Residue replacements in a minibinder designed against methyltransferase-like protein 23

The target was methyltransferase-like protein 23 from Ciona intestinalis.

Target sequence: MSSTSQCIESKKTFLFSDISNEDKSSESATLASQSVTTIEEIDAEYGSYTWPCAVVLAQYIWFHRKHIFNGKHVLELGAGTALPSILALMCTQPLSVTLTDKESYSRCFQVVQKSFKINKIGNVKDLTSDPPTTMQTTQQQFVNECPVYFMGLSWGQVSSKLVEMVSGCNEPTLPDVVIAADCFFEKSLFNDILSSVYFLLKSKSVEIEKNEKQGQNSKEGMFNKPVFLFTYQVRSRNWTI

Starting binder sequence: NIIYYFVIVFSFSDDDDDVDFDDFDDDFADIRELLKSVVDYFSSVDDDDDDKPKLTVYQYSVEDKSFLILLVV

Modelled complex:
């Protein structure tokens, strides 16, 4: 008996490994690798795909994995299948990871949660429900130590959740690093994307300045200031699709 | 076929290390236009003249299947 309307799911497994011979300066050294499995939903109208820019962003995170997010709160814009965030949870040391996608994409986090279970990611709080739910499994050992949040964020819109994040004690904490894969695919959306990024980065900068006066800033990690880290695929080559 | 990807790190900074848009190859007109739009947007909305958009750009190229040999489906 079909339980839902024609949802087609598939799995993809991505392997991230060191490929440089420069990393074998010791005979006892083992090349590091990490597999990540994602669930994709192949419904014609709601396709959730892992796009090549997400793989590129994940590869960048893998390359810098030892330092990129140490002591940092991370937020992904337009998470989709969330491959970059899943990899970050498995191989980096962030203080938190918040996955966001537009509020009208209600199945996004249902699919992401399936990927989380496969990769043994836990400590998840779903802020898209009212009231928020803590997602627990019977398994008590997760690969990630940090909390993970699911939050709706439609680009260019200021929700009550976004305002609460800025105003202080609410979860999730304002991000130090905003990541996005291939978010600049439609020129009419650029200002919406940039306004959301501006809001997040400047709100964090104000928080940091306040904390510096109190001597509370972390100097760990790859970045000294709030950053927006994104990937882009060239579209204006002579052979366009 | 070569498919080009860029990884961009953007922050606000008082540093002078801006990306030189003239160093981009003419074949990359869309990324150059995008990065100018990003810089222009943030410059127009940010009232703090001591904060300046800073971009660090990394270029990747993928020939057919070579970049993705590390990926397992």
């Amino acid at each position: 008996m079909s339980s839902t309307s024609q949802c087609i799911e598939s799995k993809k497994t991505f392997l991230f490994s060191d490929i440089s011979n420069e990393d074998k300066s010791s005979e006892s050294a083992t090349l590091a690798s990490q597999s990540v499995t994602t669930i994709e939903e192949i419904d014609a109208e709601y396709g959730s795909y892992t796009w090549p820019c997400a793989v590129v962003l994940a590869q960048y995170i893998w390359f810098h994995r030892k330092h990129i997010f140490n002591g940092k709160h991370v937020l992904e814009l337009g998470a989709g299948t969330a491959l970059p965030s899943i990899l970050a949870l498995m191989c980096t040391q962030p203080l938190s990871v918040t996955l966001t996608d537009k509020e009208s994409y209600s199945r996004c986090f249902q699919v992401v949660q399936k990927s989380f279970k496969i990769n043994k990611i836990g400590n998840v709080k779903d802020l898209t429900s009212d009231p928020p739910t803590t997602m627990q499994t019977t398994q008590q050992q997760f690969v990630n130590e940090c909390p993970v949040y699911f939050m709706g964020l439609s680009w260019g819109q200021v929700s009550s959740k976004l305002v609460e994040m800025v105003s202080g004690c609410n979860e999730p904490t304002l991000p130090d690093v905003v990541i996005a894969a291939d978010c600049f695919f439609e020129k009419s959306l650029f200002n919406d994307i940039l306004s959301s990024v501006y809001f997040l980065l400047k709100s964090k900068s104000v928080e940091i300045e306040k904390n510096e006066k109190q001597g509370q800033n972390s100097k760990e990690g790859m970045f000294n200031k709030p950053v927006f880290l994104f990937t882009y695929q060239v579209r204006s080559r002579n052979w366009t699709i | 076929n070569i498919i080009y990807y860029f990884v961009i790190v953007f922050s606000f900074s008082d540093d002078d290390d801006d990306v030189d848009f003239d160093d981009f190859d003419d074949d990359f007109a869309d990324i150059r236009e995008l990065l100018k739009s990003v810089v222009d947007y943030f410059s127009s909305v940010d009232d703090d003249d001591d904060d300046k958009p800073k971009l660090t750009v990394y270029q990747y190229s993928v020939e057919d299947k070579s970049f993705l040999i590390l990926l397992v489906v």

All structures and binding effects described here are computed estimates and would have to be confirmed by experiment.

The first variant, with the binder replacements D30->E and L70->F, was expected to leave binding about the same. In the binder's helix, E30 kept the aspartate's hydrogen bond to target Y232 but lost its contacts with target R235 and S236. Position 70, in the third strand, only grazed the target with either side chain. The starting design remained the parent sequence.

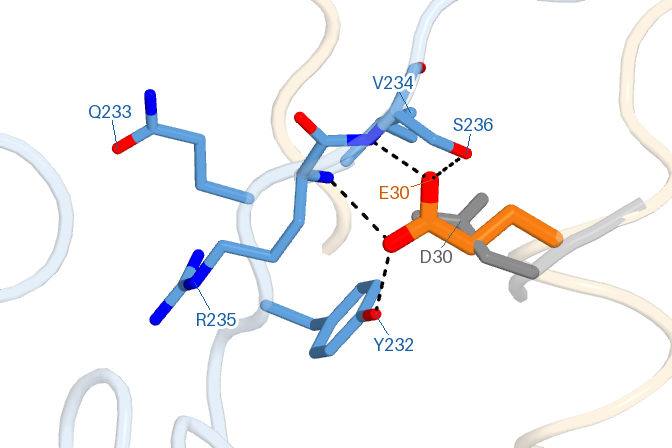
D30->E near target Y232 and V234 to S236, with the old side chain in gray, the new one in orange and target residues in blue. The close-ups each come from a single predicted structure, whose polar contacts are dashed; only those that persist from model to model count as bonds in the text.

D27->E with F28->H was likewise expected to make little difference, and was not kept. These loop replacements gave up a salt bridge to target R237 and packing against target V234, respectively, which suggested that neither contact was essential.

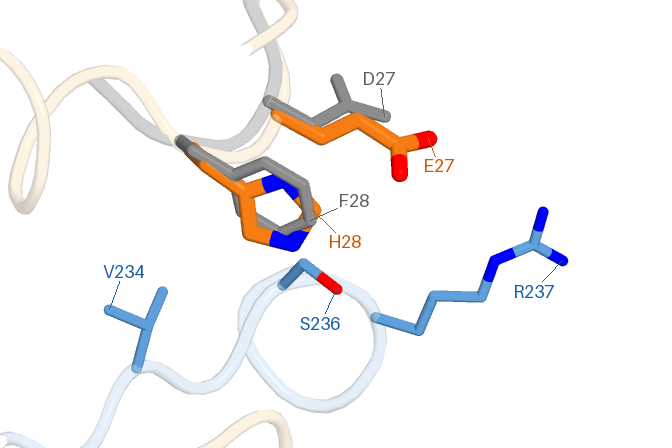
D27->E and F28->H beside target V234, S236 and R237.

Combining F42->W and D46->M was expected to hurt. In the helix, W42 retained the phenylalanine's packing on target L194, V197 and Y198, hydrogen-bonded to the L194 backbone and reached target L201. However, binder F10 lost its packing on target L201 and F228, possibly crowded by the larger ring. In the following loop, M46 gave up a hydrogen bond to target Y198 and a salt bridge to target K202.

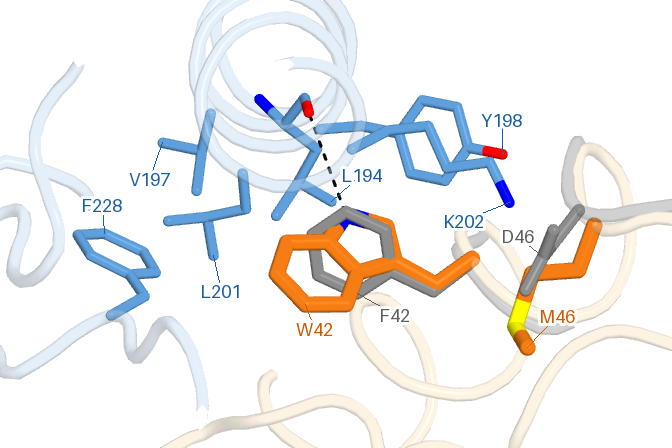
F42->W and D46->M with target L194, V197, Y198, L201, K202 and F228.

The variant carrying D30->N and F42->N was expected to hurt greatly. It yielded no reliable model of the complex, so new contacts could not be assigned. A small polar amide was probably a poor substitute for F42 on the target's hydrophobic patch around L194, although the loss of charge at binder position 30 may also have mattered.

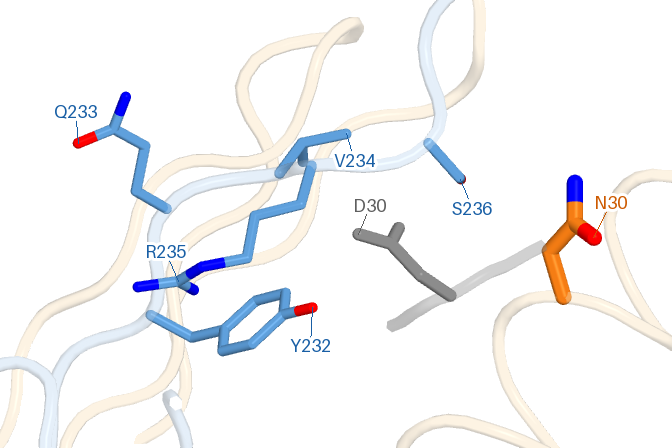
D30->N, laid onto the earlier design's pose, near target Y232 to S236.

S37->I together with D51->E was expected to help. In the helix, S37 had only brushed target L194, whereas I37 packed against target F190, plausibly extending the hydrophobic interface. The longer loop residue E51 kept the salt bridge to target K202 and added one to target K225. Either replacement could have supplied the gain, and both were carried into the new parent sequence.

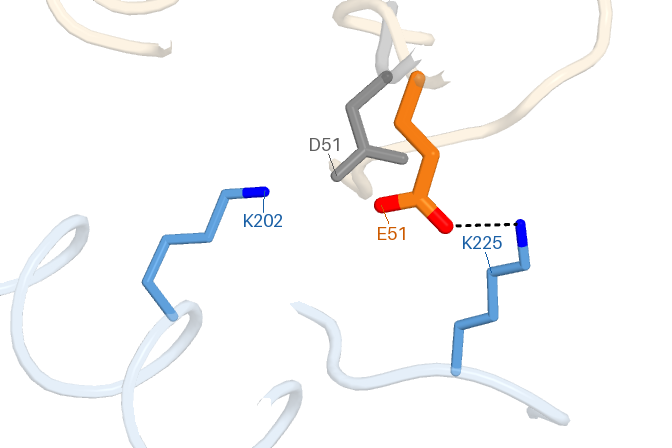
D51->E with target K202 and K225.

Relative to this parent sequence, S11->L and F67->M were expected to hurt considerably. L11, in the first strand, packed on target V227, which serine had scarcely reached. In the third strand, M67 made no stable contact where phenylalanine had rested on target Q59. Losing the ring may have outweighed the added packing.

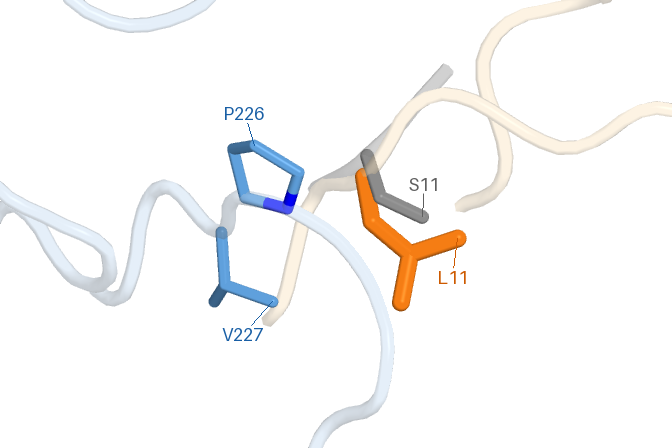
S11->L beside target P226 and V227.

For I31->R with L70->S, the prediction was that binding would be badly hurt. I31 in the helix had packed on target Y232, but the charged arginine only skimmed it. L70 had no persistent target contact, and S70 merely approached target Q59, so any cost there may have arisen within the binder's own fold.

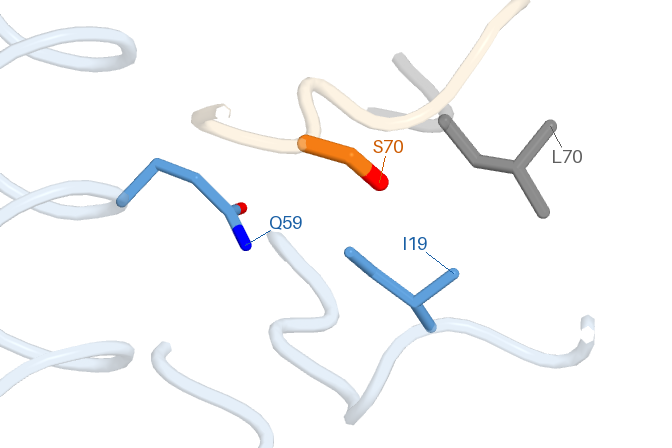
L70->S near target I19 and Q59, with the old binder laid onto the new pose.

The replacements F10->W and L34->Q were expected to hurt severely, and the binder could not be placed with confidence. F10 had paired its strand backbone with target F228 while packing on F228 and L201. L34 had projected from the helix onto target F184, F190 and Y232. Extra bulk at the first site or a polar amide among the aromatic rings of the second could explain the result.

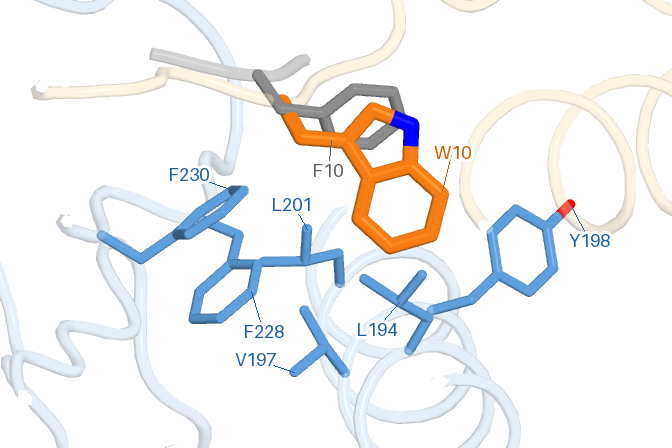
F10->W among target L194, V197, Y198, L201, F228 and F230.

L34->K, paired with S66->I, was also expected to hurt greatly and gave no dependable pose. S66, in the third strand, had made no lasting target contact. The likelier cause was therefore the charge introduced into the target's aromatic cluster, consistent with the glutamine variant at binder position 34.

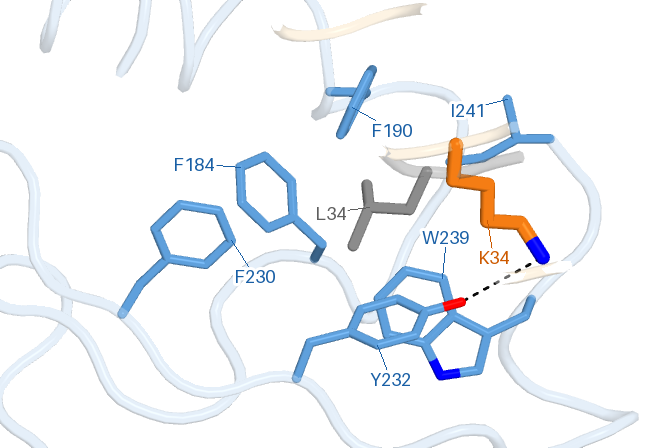
L34->K near target F184, F190, F230, Y232, W239 and I241.

Introducing E33->A and Y41->E into the helix was expected to hurt markedly, again leaving the complex unresolved. Alanine could not preserve the salt bridge from E33 to target K187, and glutamate put a charge where the Y41 ring had lain on target L194 and S195. These effects could not be separated.

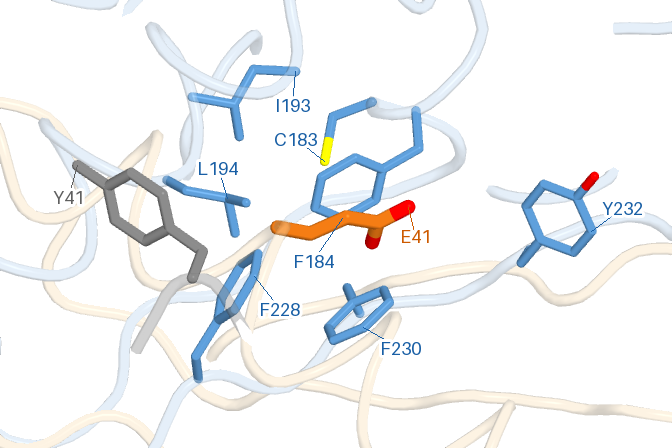
Y41->E, laid onto the earlier design's pose, with target residues including F184, I193 and L194.

F42->N with V72->F was expected to hurt substantially, and no trustworthy pose emerged. V72, in the third strand, had not steadily engaged the target. The similar outcome of both variants containing N42 pointed toward lost hydrophobic packing on target L194, V197 and Y198.

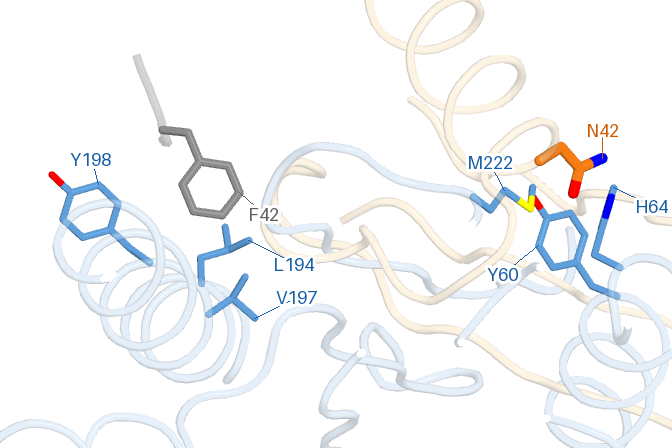
F42->N, laid onto the earlier design's pose, with target residues including L194, V197 and Y198.

Together, F28->M and Y41->W were expected to hurt. M28 lost the loop's contact with target V234, a loss tolerated earlier. W41 kept the tyrosine's packing, reached target Y198 and hydrogen-bonded to target N191, but the binder shifted and its V45 backbone no longer bonded to Y198. The larger ring may have gained contacts at the expense of the helix's fit.

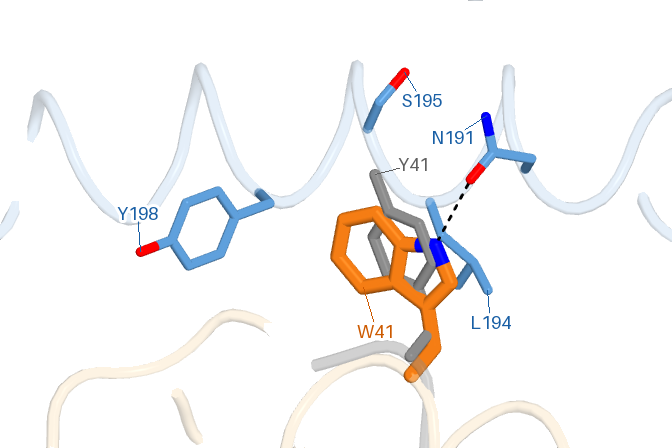
Y41->W with target N191, L194, S195 and Y198.

The adjacent replacements D30->Q and I31->K were expected to hurt. Q30 kept a hydrogen bond to the backbone of target R235 but lost the one to target Y232, and K31 made only marginal contact with that tyrosine. As with arginine, a long charged side chain appeared to cover the ring less well than isoleucine.

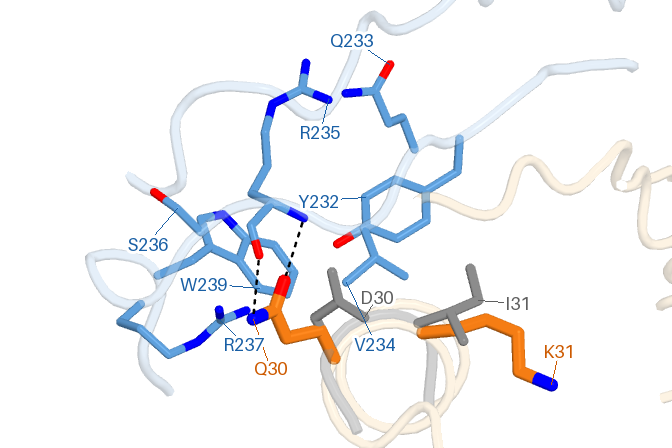
D30->Q and I31->K with target Y232 to R237 and W239.

With L35->F and F67->Y, the expectation was that binding would be greatly hurt. Helix position 35 had no stable target contact before or after, while Y67 only grazed target Q59, on which phenylalanine had packed. These small changes did not explain so large an effect; strain inside the binder was one possibility.

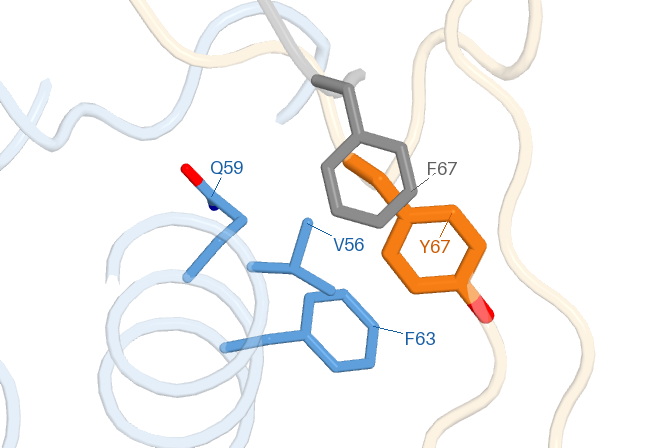
F67->Y near target V56, Q59 and F63.

N1->G combined with D46->N was expected to help. G1 only brushed target S236, but binder I2 gained a backbone hydrogen bond to that residue and binder I3 packed on target R235. A flexible terminal glycine may have allowed the strand pairing to lengthen. N46 gave up the aspartate's bonds to target Y198 and K202, which were thus apparently dispensable. Both replacements entered the parent sequence.

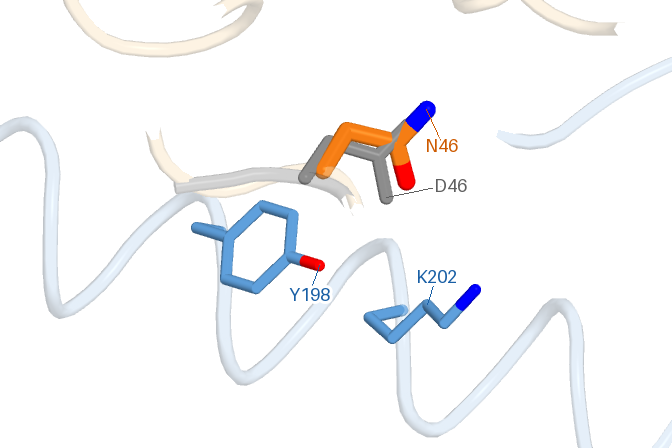
D46->N beside target Y198 and K202.

Against the updated parent sequence, I31->V with F42->L was expected to hurt. V31 still packed on target Y232, but L42 held only target Y198, losing L194 and V197. The backbone bond from binder I2 to target S236 also disappeared. Hydrophobicity alone seemed insufficient at position 42 without the phenyl ring's reach.

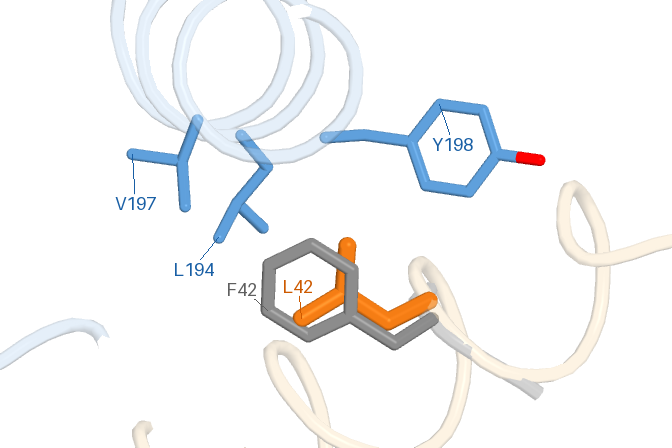
F42->L with target L194, V197 and Y198.

The pair Y41->V and K65->E was expected to hurt heavily. V41 retained contact with target L194 but not S195, and E65, in the third strand, lost the lysine's packing on target I19. The binder also moved. Valine may have been too short to cover the target helix, and is itself a poor helix former.

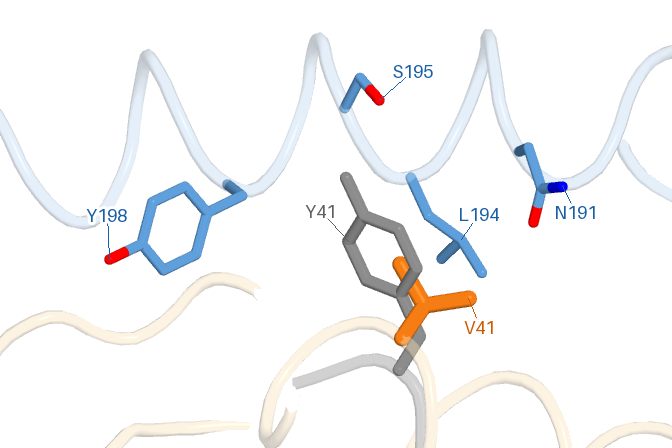
Y41->V near target N191, L194, S195 and Y198.

D30->E with F42->Q was expected to hurt greatly. The binder was displaced, with Q42 lying against target V234, away from the hydrophobic patch, and E30 losing the aspartate's contact with V234. Binder I2 and Y4 lost their backbone pairing with the target. Because E30 had been tolerated earlier, the polar residue at position 42 was the more probable cause.

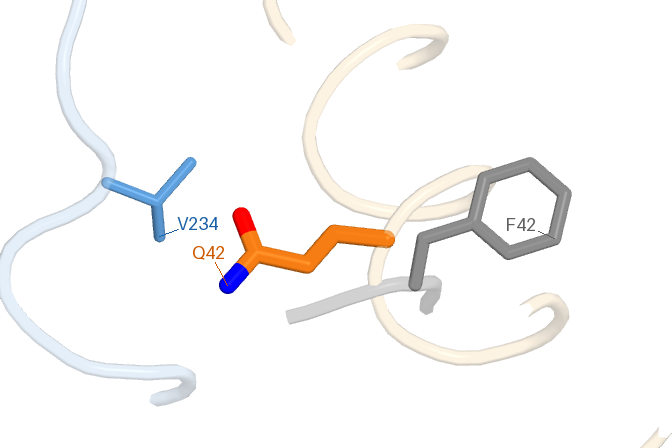
F42->Q near target V234, with the old binder laid onto the new pose.

The best design overall carried N1->G, S37->I, D46->N and D51->E. It was predicted to bind far better than the starting design, with a confidently modelled interface.

Final binder sequence: GIIYYFVIVFSFSDDDDDVDFDDFDDDFADIRELLKIVVDYFSSVNDDDDEKPKLTVYQYSVEDKSFLILLVV

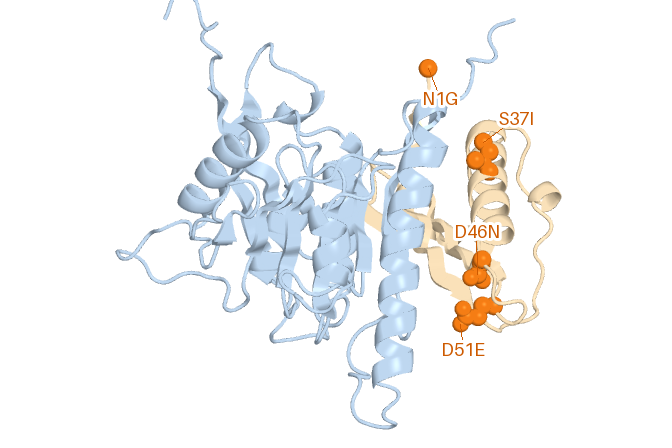
The final complex, with the target in pale blue, the binder in pale orange and side chains that differ from the start as orange spheres.

The predictions favored a binder whose first strand paired with the target, through backbone hydrogen bonds from I2, Y4, F6, I8 and F10 to target S236, V234, Y232, F230 and F228, respectively. Along the binder's helix, they favored aliphatic side chains against the target's aromatic rings: I31 on Y232, L34 among F184, F190 and Y232, and I37 on F190. Binder Y41 and F42 supplied rings of suitable size for the target surface from L194 to Y198, and E33 complemented target K187. On the third strand, F67 against target Q59 and K65 against target I19 were best retained.

The predictions disfavored polar or charged residues at binder positions 31, 34, 41 and 42, tryptophan at 10, 41 or 42, and smaller aliphatic residues at 41 or 42. Loop salt bridges appeared less important, since even those of E51 were absent from the final model. Because replacements were always made in pairs, these preferences remained inferences, best supported where several variants agreed, as at position 42.